The starting design is a nanobody modelled against the ribosomal silencing factor RsfS from a Chloroflexota bacterium. Its CDR1 and CDR2 loops lie mainly across the target's strands, while CDR3 reaches a neighbouring helix.

Starting design: EVQLQASGGGLVQAGGSLRLSCAASRSIDGLPLWGWYRQAPGKQRELVASIVGIRFTNYPDSVKGRFAISRDNAENTVYLQMNSLKPEDTAVYYCNTPSTYREDFWGQGTQVTVSS

Target: MNTETELKEDSGLQSANLAYEIADDIQAENIARFNISTDCFYTDFAVIMTSQSSTHSRAICEQIESTLKSKGTKLHHKEGDHKSGWILLDYHDLVIHIFDKEARDFYEIEHVWPNRIQIGPITL

Predicted complex (target, then binder):
């Protein structure tokens, strides 16, 4: 039987934590999770990470999409590809950014959320 | 290489509206960030609207509530709807998609002139 508690466990925070663990398992670097709801009314959480190559970016993206789909979390929109060094996955209450290092340093996407609240440690 | 052409500028009275368009010469797949910028004579170029993906928009306070950026990937085009225009909005308007892989995305721009 579905319960209100079980439905709440598929929240944007749960999806953010799962994406963080998936990315860490595949050795993405500098994986950070933020609550950005204070700065952004469009979404609640952001997960940002650095990939080591375009092939690595694709592997991270595919594993996150596959796993979240298996948990019933539907992708709303995907933008970017491995050529630009930036993939964006939009899950409504969660946004995931996969950057190569050059793009991560260039865009500094975290800066657009001055009141962001970091969730847990940033991986290395 | 991607060429950007901003258009839709012109002369408009204060309180009026204009819709600017930015067409890319080729597909821009993989470019999540788009922006509209403006530059008045003797002033620095300033951002007036940005969009990440299709819905993460941002605006400086000077235009918030009056300007709206949108993106149509099928038409390879980005738009800027400008409402309640003021004389201080007079500038050349540019579209750009900043990227580590190109340094000069600034196209020709389109002149917007708002008369009192």
């Amino acid at each position: 039987m579905n319960t209100e508690t079980e439905l709440k466990e598929d929240s944007g925070l749960q999806s953010a934590n799962l994406a963080y663990e998936i990315a860490d398992d595949i050795q993405a670097e500098n994986i950070a999770r933020f609550n950005i709801s204070t700065d952004c009314f469009y979404t609640d959480f952001a997960v940002i990470m650095t990939s080591q190559s375009s092939t690595h970016s694709r592997a991270i993206c595919e594993q996150i999409e596959s796993t979240l789909k298996s948990k019933g979390t539907k992708l709303h929109h995907k933008e970017g590809d491995h050529k630009s060094g930036w993939i964006l996955l939009d899950y409504h209450d969660l946004v995931i950014h996969i950057f190569d290092k050059e793009a991560r340093d260039f865009y500094e996407i975290e800066h657009v959320w001055p009141n962001r609240i970091q969730i847990g440690p940033i991986t290395l | 290489e991607v060429q950007l052409q901003a258009s839709g500028g012109g002369l408009v009275q204060a309180g009026g509206s204009l819709r600017l368009s930015c067409a890319a010469s080729r597909s821009i797949d993989g470019l999540p960030l788009w922006g509209w910028y403006r530059q008045a004579p003797g002033k620095q170029r300033e951002l007036v609207a940005s969009i990440v993906g299709i819905r993460f928009t941002n605006y400086p306070d000077s235009v918030k509530g009056r300007f709206a950026i949108s993106r149509d990937n099928a038409e390879n085009t980005v738009y800027l709807q400008m409402n309640s225009l003021k004389p201080e909005d007079t500038a050349v308007y540019y579209c750009n998609t900043p990227s580590t892989y190109r340094e000069d995305f600034w196209g020709q721009g389109t002149q917007v002139t708002v008369s009192s």

Numbering runs sequentially along each chain rather than following an antibody scheme. Binder residues P32, L33 and V52 gather around the target's W86, while binder F56 occupies a largely hydrophobic patch and R55 pairs with the target's D90. All structures and outcomes here come from computation, not from experiment.

The first trial combines L33→F, R55→Q and S99→R. L33 rests against the target's W86 and Y107. R55 supplements its salt bridge with hydrogen bonds to the target backbone at Y42 and H92, and S99 grazes target F106 and Y107. Predicted binding is sharply reduced, and the variant cannot be placed reliably. The missing salt bridge or the added bulk could be responsible, but the swaps cannot be separated.

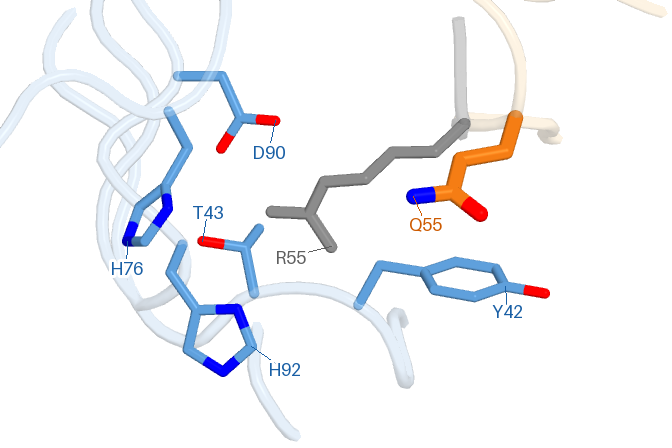
R55→Q is shown with the old side chain in gray, the new one in orange and target residues Y42, T43, H76, D90 and H92 in blue. These views use one predicted model apiece and draw its polar contacts as dashes; only those that persist from model to model count as bonds in the text.

Next comes P98→K, in CDR3. The proline lies against the target's F106, and its backbone hydrogen-bonds to target Y107. The variant ranks lower than the start. Its contacts are uncertain, though proline's rigid ring may help shape the loop for this particular pose.

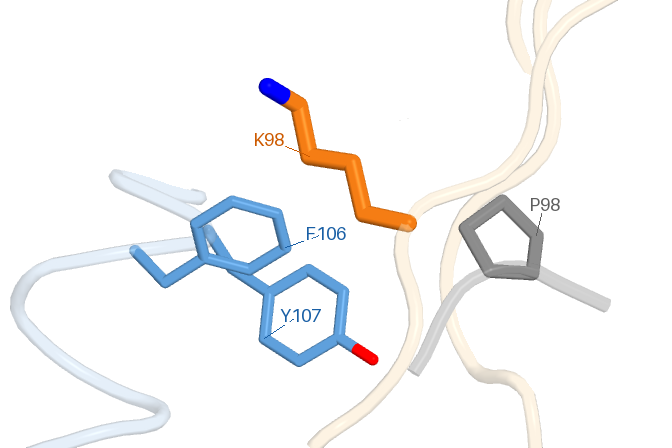
P98→K is shown beside target F106 and Y107.

L33→I alters only the CDR1 leucine that meets the target's W86 and Y107. This swap is predicted to be very damaging, and no dependable pose emerges. Isoleucine keeps leucine's size and hydrophobicity but branches closer to the backbone, which suggests that the starting arrangement is sensitive to shape here.

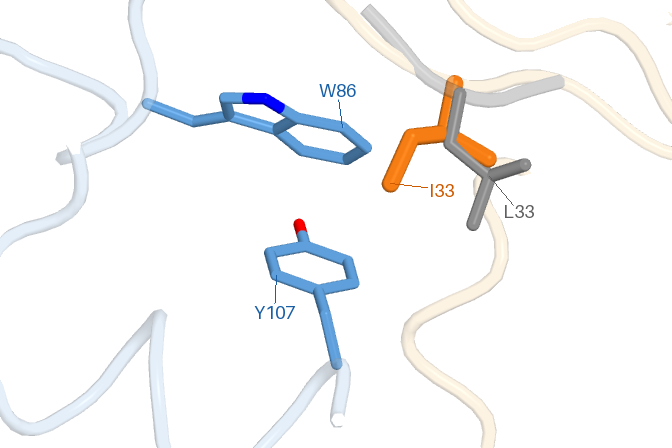
L33→I is laid onto the earlier pose, with target W86 and Y107.

P98→Q puts a neutral amide in place of the proline beside target F106 and Y107. The result is expected to be a much weaker binder, with no clear placement. Since glutamine and lysine both set the starting design back, loss of the ring seems a likelier cause than charge.

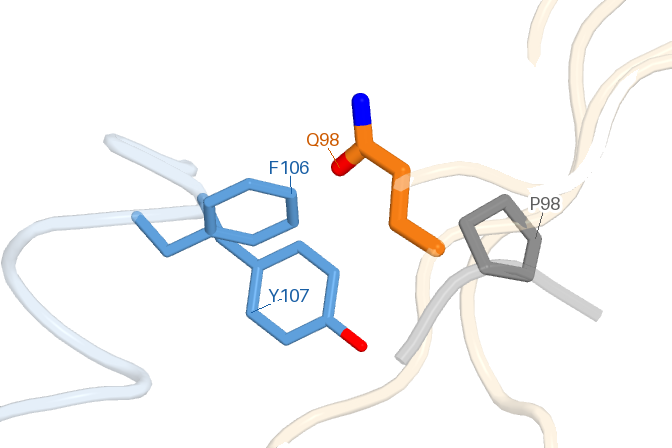
P98→Q appears with target F106 and Y107.

The next trial joins D29→N, V52→S and Y101→D. D29 has no steady partner, V52 touches the target's W86, and Y101 contacts target S84 and hydrogen-bonds to target D100. Together the swaps rank far lower, leaving the pose unresolved. Serine offers the tryptophan less nonpolar surface, and the new aspartate could repel target D100, but neither effect is isolated.

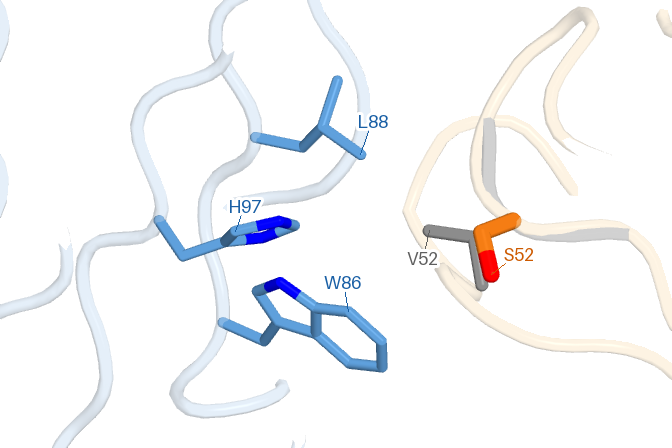
V52→S is overlaid on the earlier pose, near target W86, L88 and H97.

P32→A, N58→D and P98→K are then tried together. P32 sits against the target's E79, G80 and W86, N58 makes no lasting contact, and P98 meets target F106 and Y107. Predicted binding is improved, and all three swaps pass into the current lead.

The nanobody shifts. A32 still touches target E79 and W86 and adds a backbone hydrogen bond to E79, D58 reaches target P114, and K98 lies along target F106 and Y107. Binder S99 gains a backbone hydrogen bond to that tyrosine, while F56 gives up target Y42 and L88. Because P98→K alone ranks lower, its effect evidently depends on its companions. Removing both prolines may let the loops settle differently.

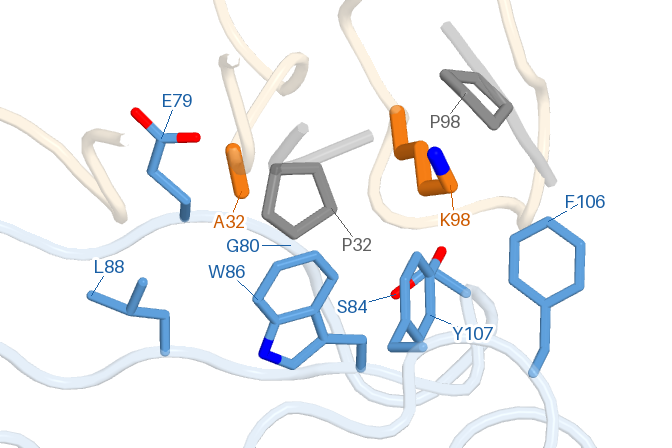
P32→A and P98→K are shown among target residues including E79, W86, F106 and Y107.

On this new background come G30→R, L33→A and F56→G. G30 only brushes target E79, L33 contacts target W86 and V112, and F56 leans on target D44, D90 and V95. The combination is predicted to be severely damaging and yields no trustworthy pose. Stripping away two large hydrophobic side chains is a plausible cause, although the arginine may contribute.

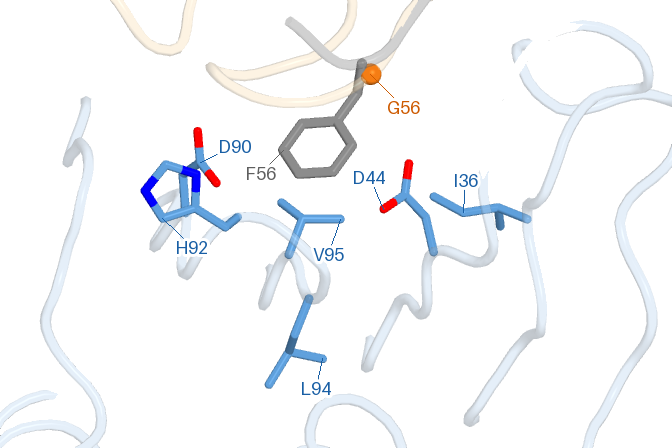
F56→G is laid onto the earlier pose, with target residues including D44, D90 and V95.

V52→F enlarges a CDR2 valine that lightly touches the target's W86, L88, H97, I109 and V112. It ranks far below the current lead. The new contacts cannot be established, but the space may be too tight for a phenyl ring. Light contact with surrounding residues need not mean there is room to grow.

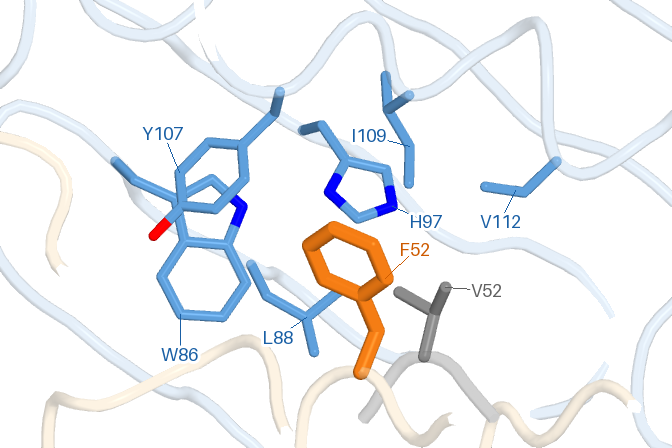
V52→F is shown among target W86, L88, H97, Y107, I109 and V112.

Another trial brings together L31→M, I54→D and S99→I. L31 skims target E79, I54 rests on target H76 and H77, and S99 makes its backbone hydrogen bond to target Y107. Predicted binding is greatly reduced. In a shifted pose, M31 stays marginal, I99 loses the hydrogen bond, and binder L33 leaves target W86. D54 hydrogen-bonds to both histidines but sits close to the target's D90, so repulsion between the carboxylates may be part of the cost.

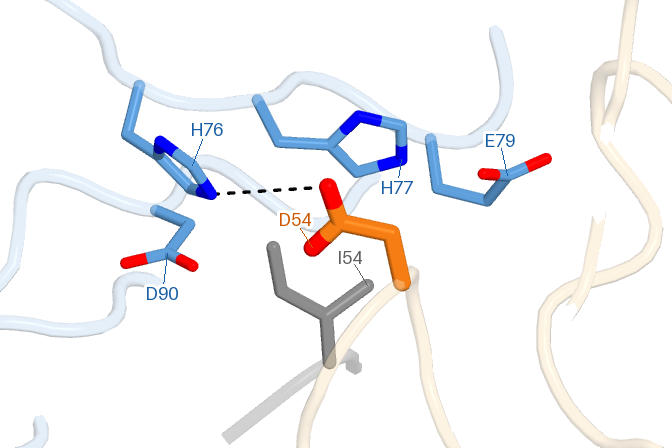
I54→D appears beside target H76, H77, E79 and D90.

T100→N changes a CDR3 threonine that nestles against target E79, G80 and W86 and hydrogen-bonds through its backbone to target Y107. A far weaker binder is expected, and its position is uncertain. Threonine's compact branch and methyl group may suit this spot better than a more polar amide.

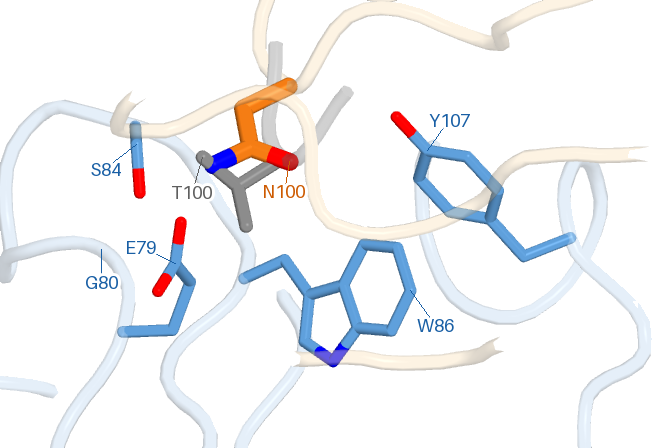
T100→N is shown with target E79, G80, S84, W86 and Y107.

A32→D replaces the alanine that touches target E79 and W86 and forms a backbone hydrogen bond to E79. The swap is predicted to be highly advantageous, and the variant becomes the current lead.

D32 itself only grazes target W86. The pose moves again, bringing binder L31 against target E79, G80 and W86, while L33 leaves that tryptophan and R55 lets go of target H92. The benefit therefore looks indirect. Aspartate may prefer solvent to the acidic E79, rearranging CDR1 so that the neighbouring leucine covers this surface instead.

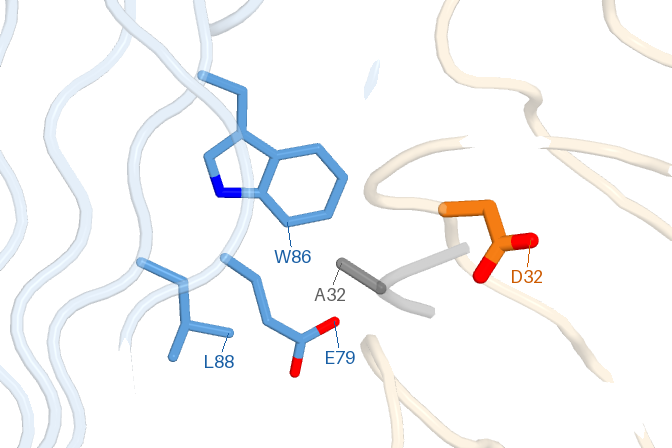
A32→D is shown near target E79, W86 and L88.

S99→V follows, at the serine whose backbone bonds to target Y107. This variant ranks much lower. Valine keeps that bond, and binder L33 gains contact with target Y107 and I109. However, binder R102 loses its hold on target S84 and Y107, and binder S50 parts from target V112. Every larger residue tried at position 99 belongs to a lower-ranked design, which suggests that small serine helps CDR3 sit well, though only this trial isolates the position.

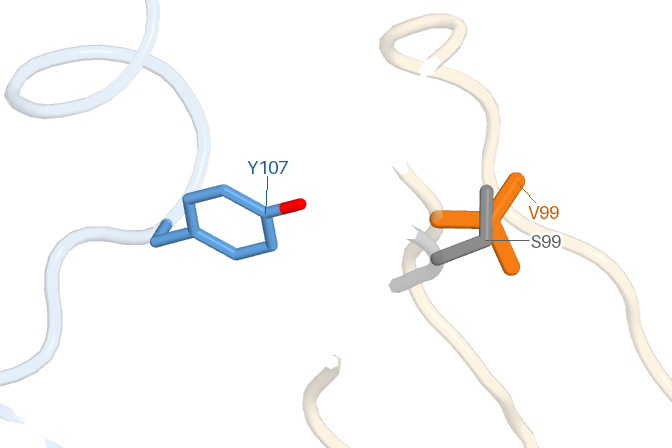
S99→V appears next to target Y107.

The next swaps are L31→Y, F56→P and D104→S. L31 now covers target E79, G80, W86 and L88, F56 fits against target Y42, T43, L88, D90 and V95, and D104 touches target F106. Predicted binding falls steeply, with no credible pose. Tyrosine may crowd the leucine's site, and proline removes an aromatic ring while constraining CDR2, but no single swap can be blamed.

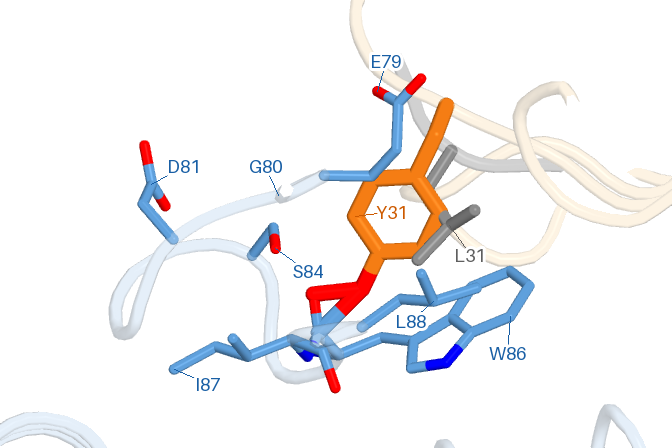
L31→Y is shown among target residues including E79, G80, W86 and L88.

E103→F puts an aromatic ring where a glutamate makes only glancing contact with target F106. It is predicted to be strongly damaging. The phenylalanine engages F106 no better, and although binder T100 gains a backbone hydrogen bond to target Y107, binder R102 slips off that tyrosine and V52 loses target I109. The ring seems to disturb the interface without finding a partner.

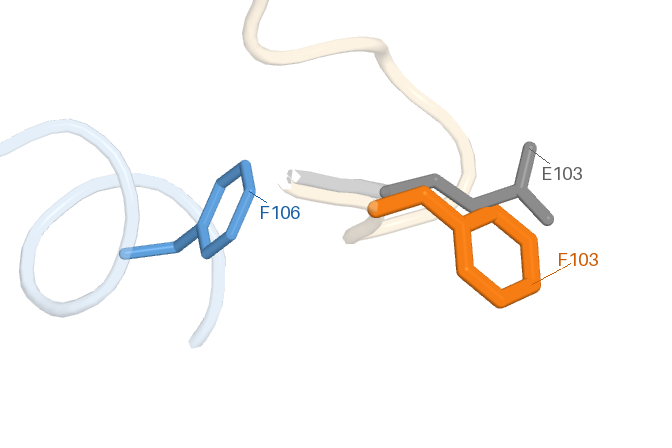
E103→F is shown beside target F106.

D58→N restores the starting residue where aspartate now contacts target V112 and W113 and hydrogen-bonds to the latter. The variant is expected to be a stronger binder and takes over as the current lead. Asparagine keeps those contacts, while binder Y59 gains a backbone-to-backbone hydrogen bond with target D39, F56 reaches target C40, and L33 meets target V112. A hydrogen bond from binder D61 to target N115 is lost. Removing a negative charge may let CDR2 approach the acidic D39, a reminder that a swap inherited from a successful group deserves its own trial.

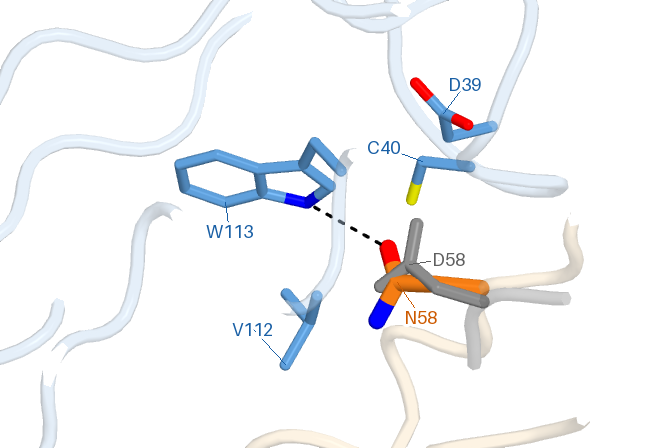
D58→N appears with target D39, C40, V112 and W113.

L33→V shortens the leucine lying against target V112. Predicted binding is essentially unchanged, so the current lead keeps leucine. Valine touches target W86 instead, and binder V52 picks up target V112, perhaps compensating. Given the large penalty for isoleucine in the starting design, tolerance for branching here appears to depend on the pose.

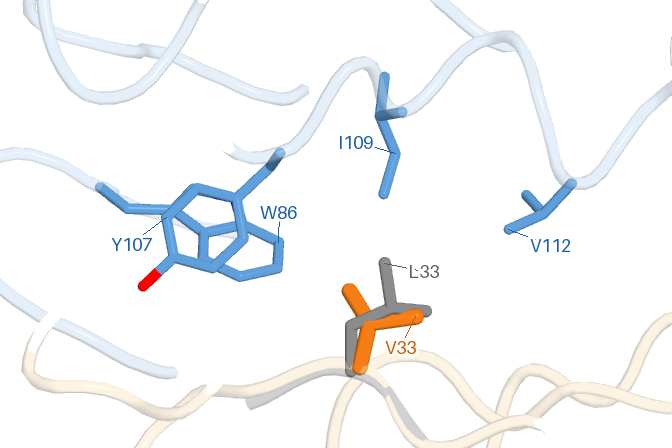
L33→V is shown with target W86, Y107, I109 and V112.

The best design overall is the one produced by D58→N. It ranks far higher than the start and has a confidently predicted interface, yet differs only by P32→D and P98→K.

Final design: EVQLQASGGGLVQAGGSLRLSCAASRSIDGLDLWGWYRQAPGKQRELVASIVGIRFTNYPDSVKGRFAISRDNAENTVYLQMNSLKPEDTAVYYCNTKSTYREDFWGQGTQVTVSS

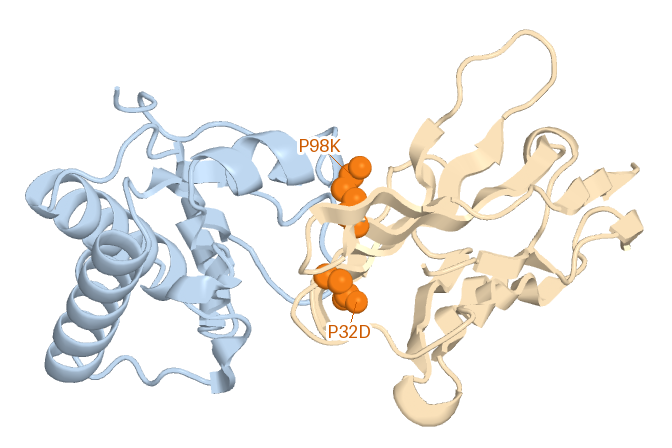
The whole final complex is shown with the target in pale blue, the binder in pale orange and the side chains that differ from the start as orange spheres.

The predictions favor a binder that covers the target's strands with closely fitting hydrophobic side chains: leucine at binder position 31 and a compact valine at 52 around target W86, and phenylalanine at 56 against target Y42, L88 and V95. At the edges of this patch, they favor keeping binder I54 by target H77, R55 paired with target D90, and a neutral asparagine at 58 bonded to target W113. Aspartate is preferred to alanine at binder position 32, apparently for how it arranges the loop, and position 33 accepts leucine or valine in the final pose.

In CDR3, the modelled interface places K98 and R102 against the target's F106 and Y107, with the arginine also forming salt bridges to target D100 and E102. The predictions favor leaving binder S99, T100 and E103 in place and avoiding aromatic bulk at 52 or 103. Less certainly, they also argue against stripping the ring from position 56 or placing negative charge near the target's D39 and D90.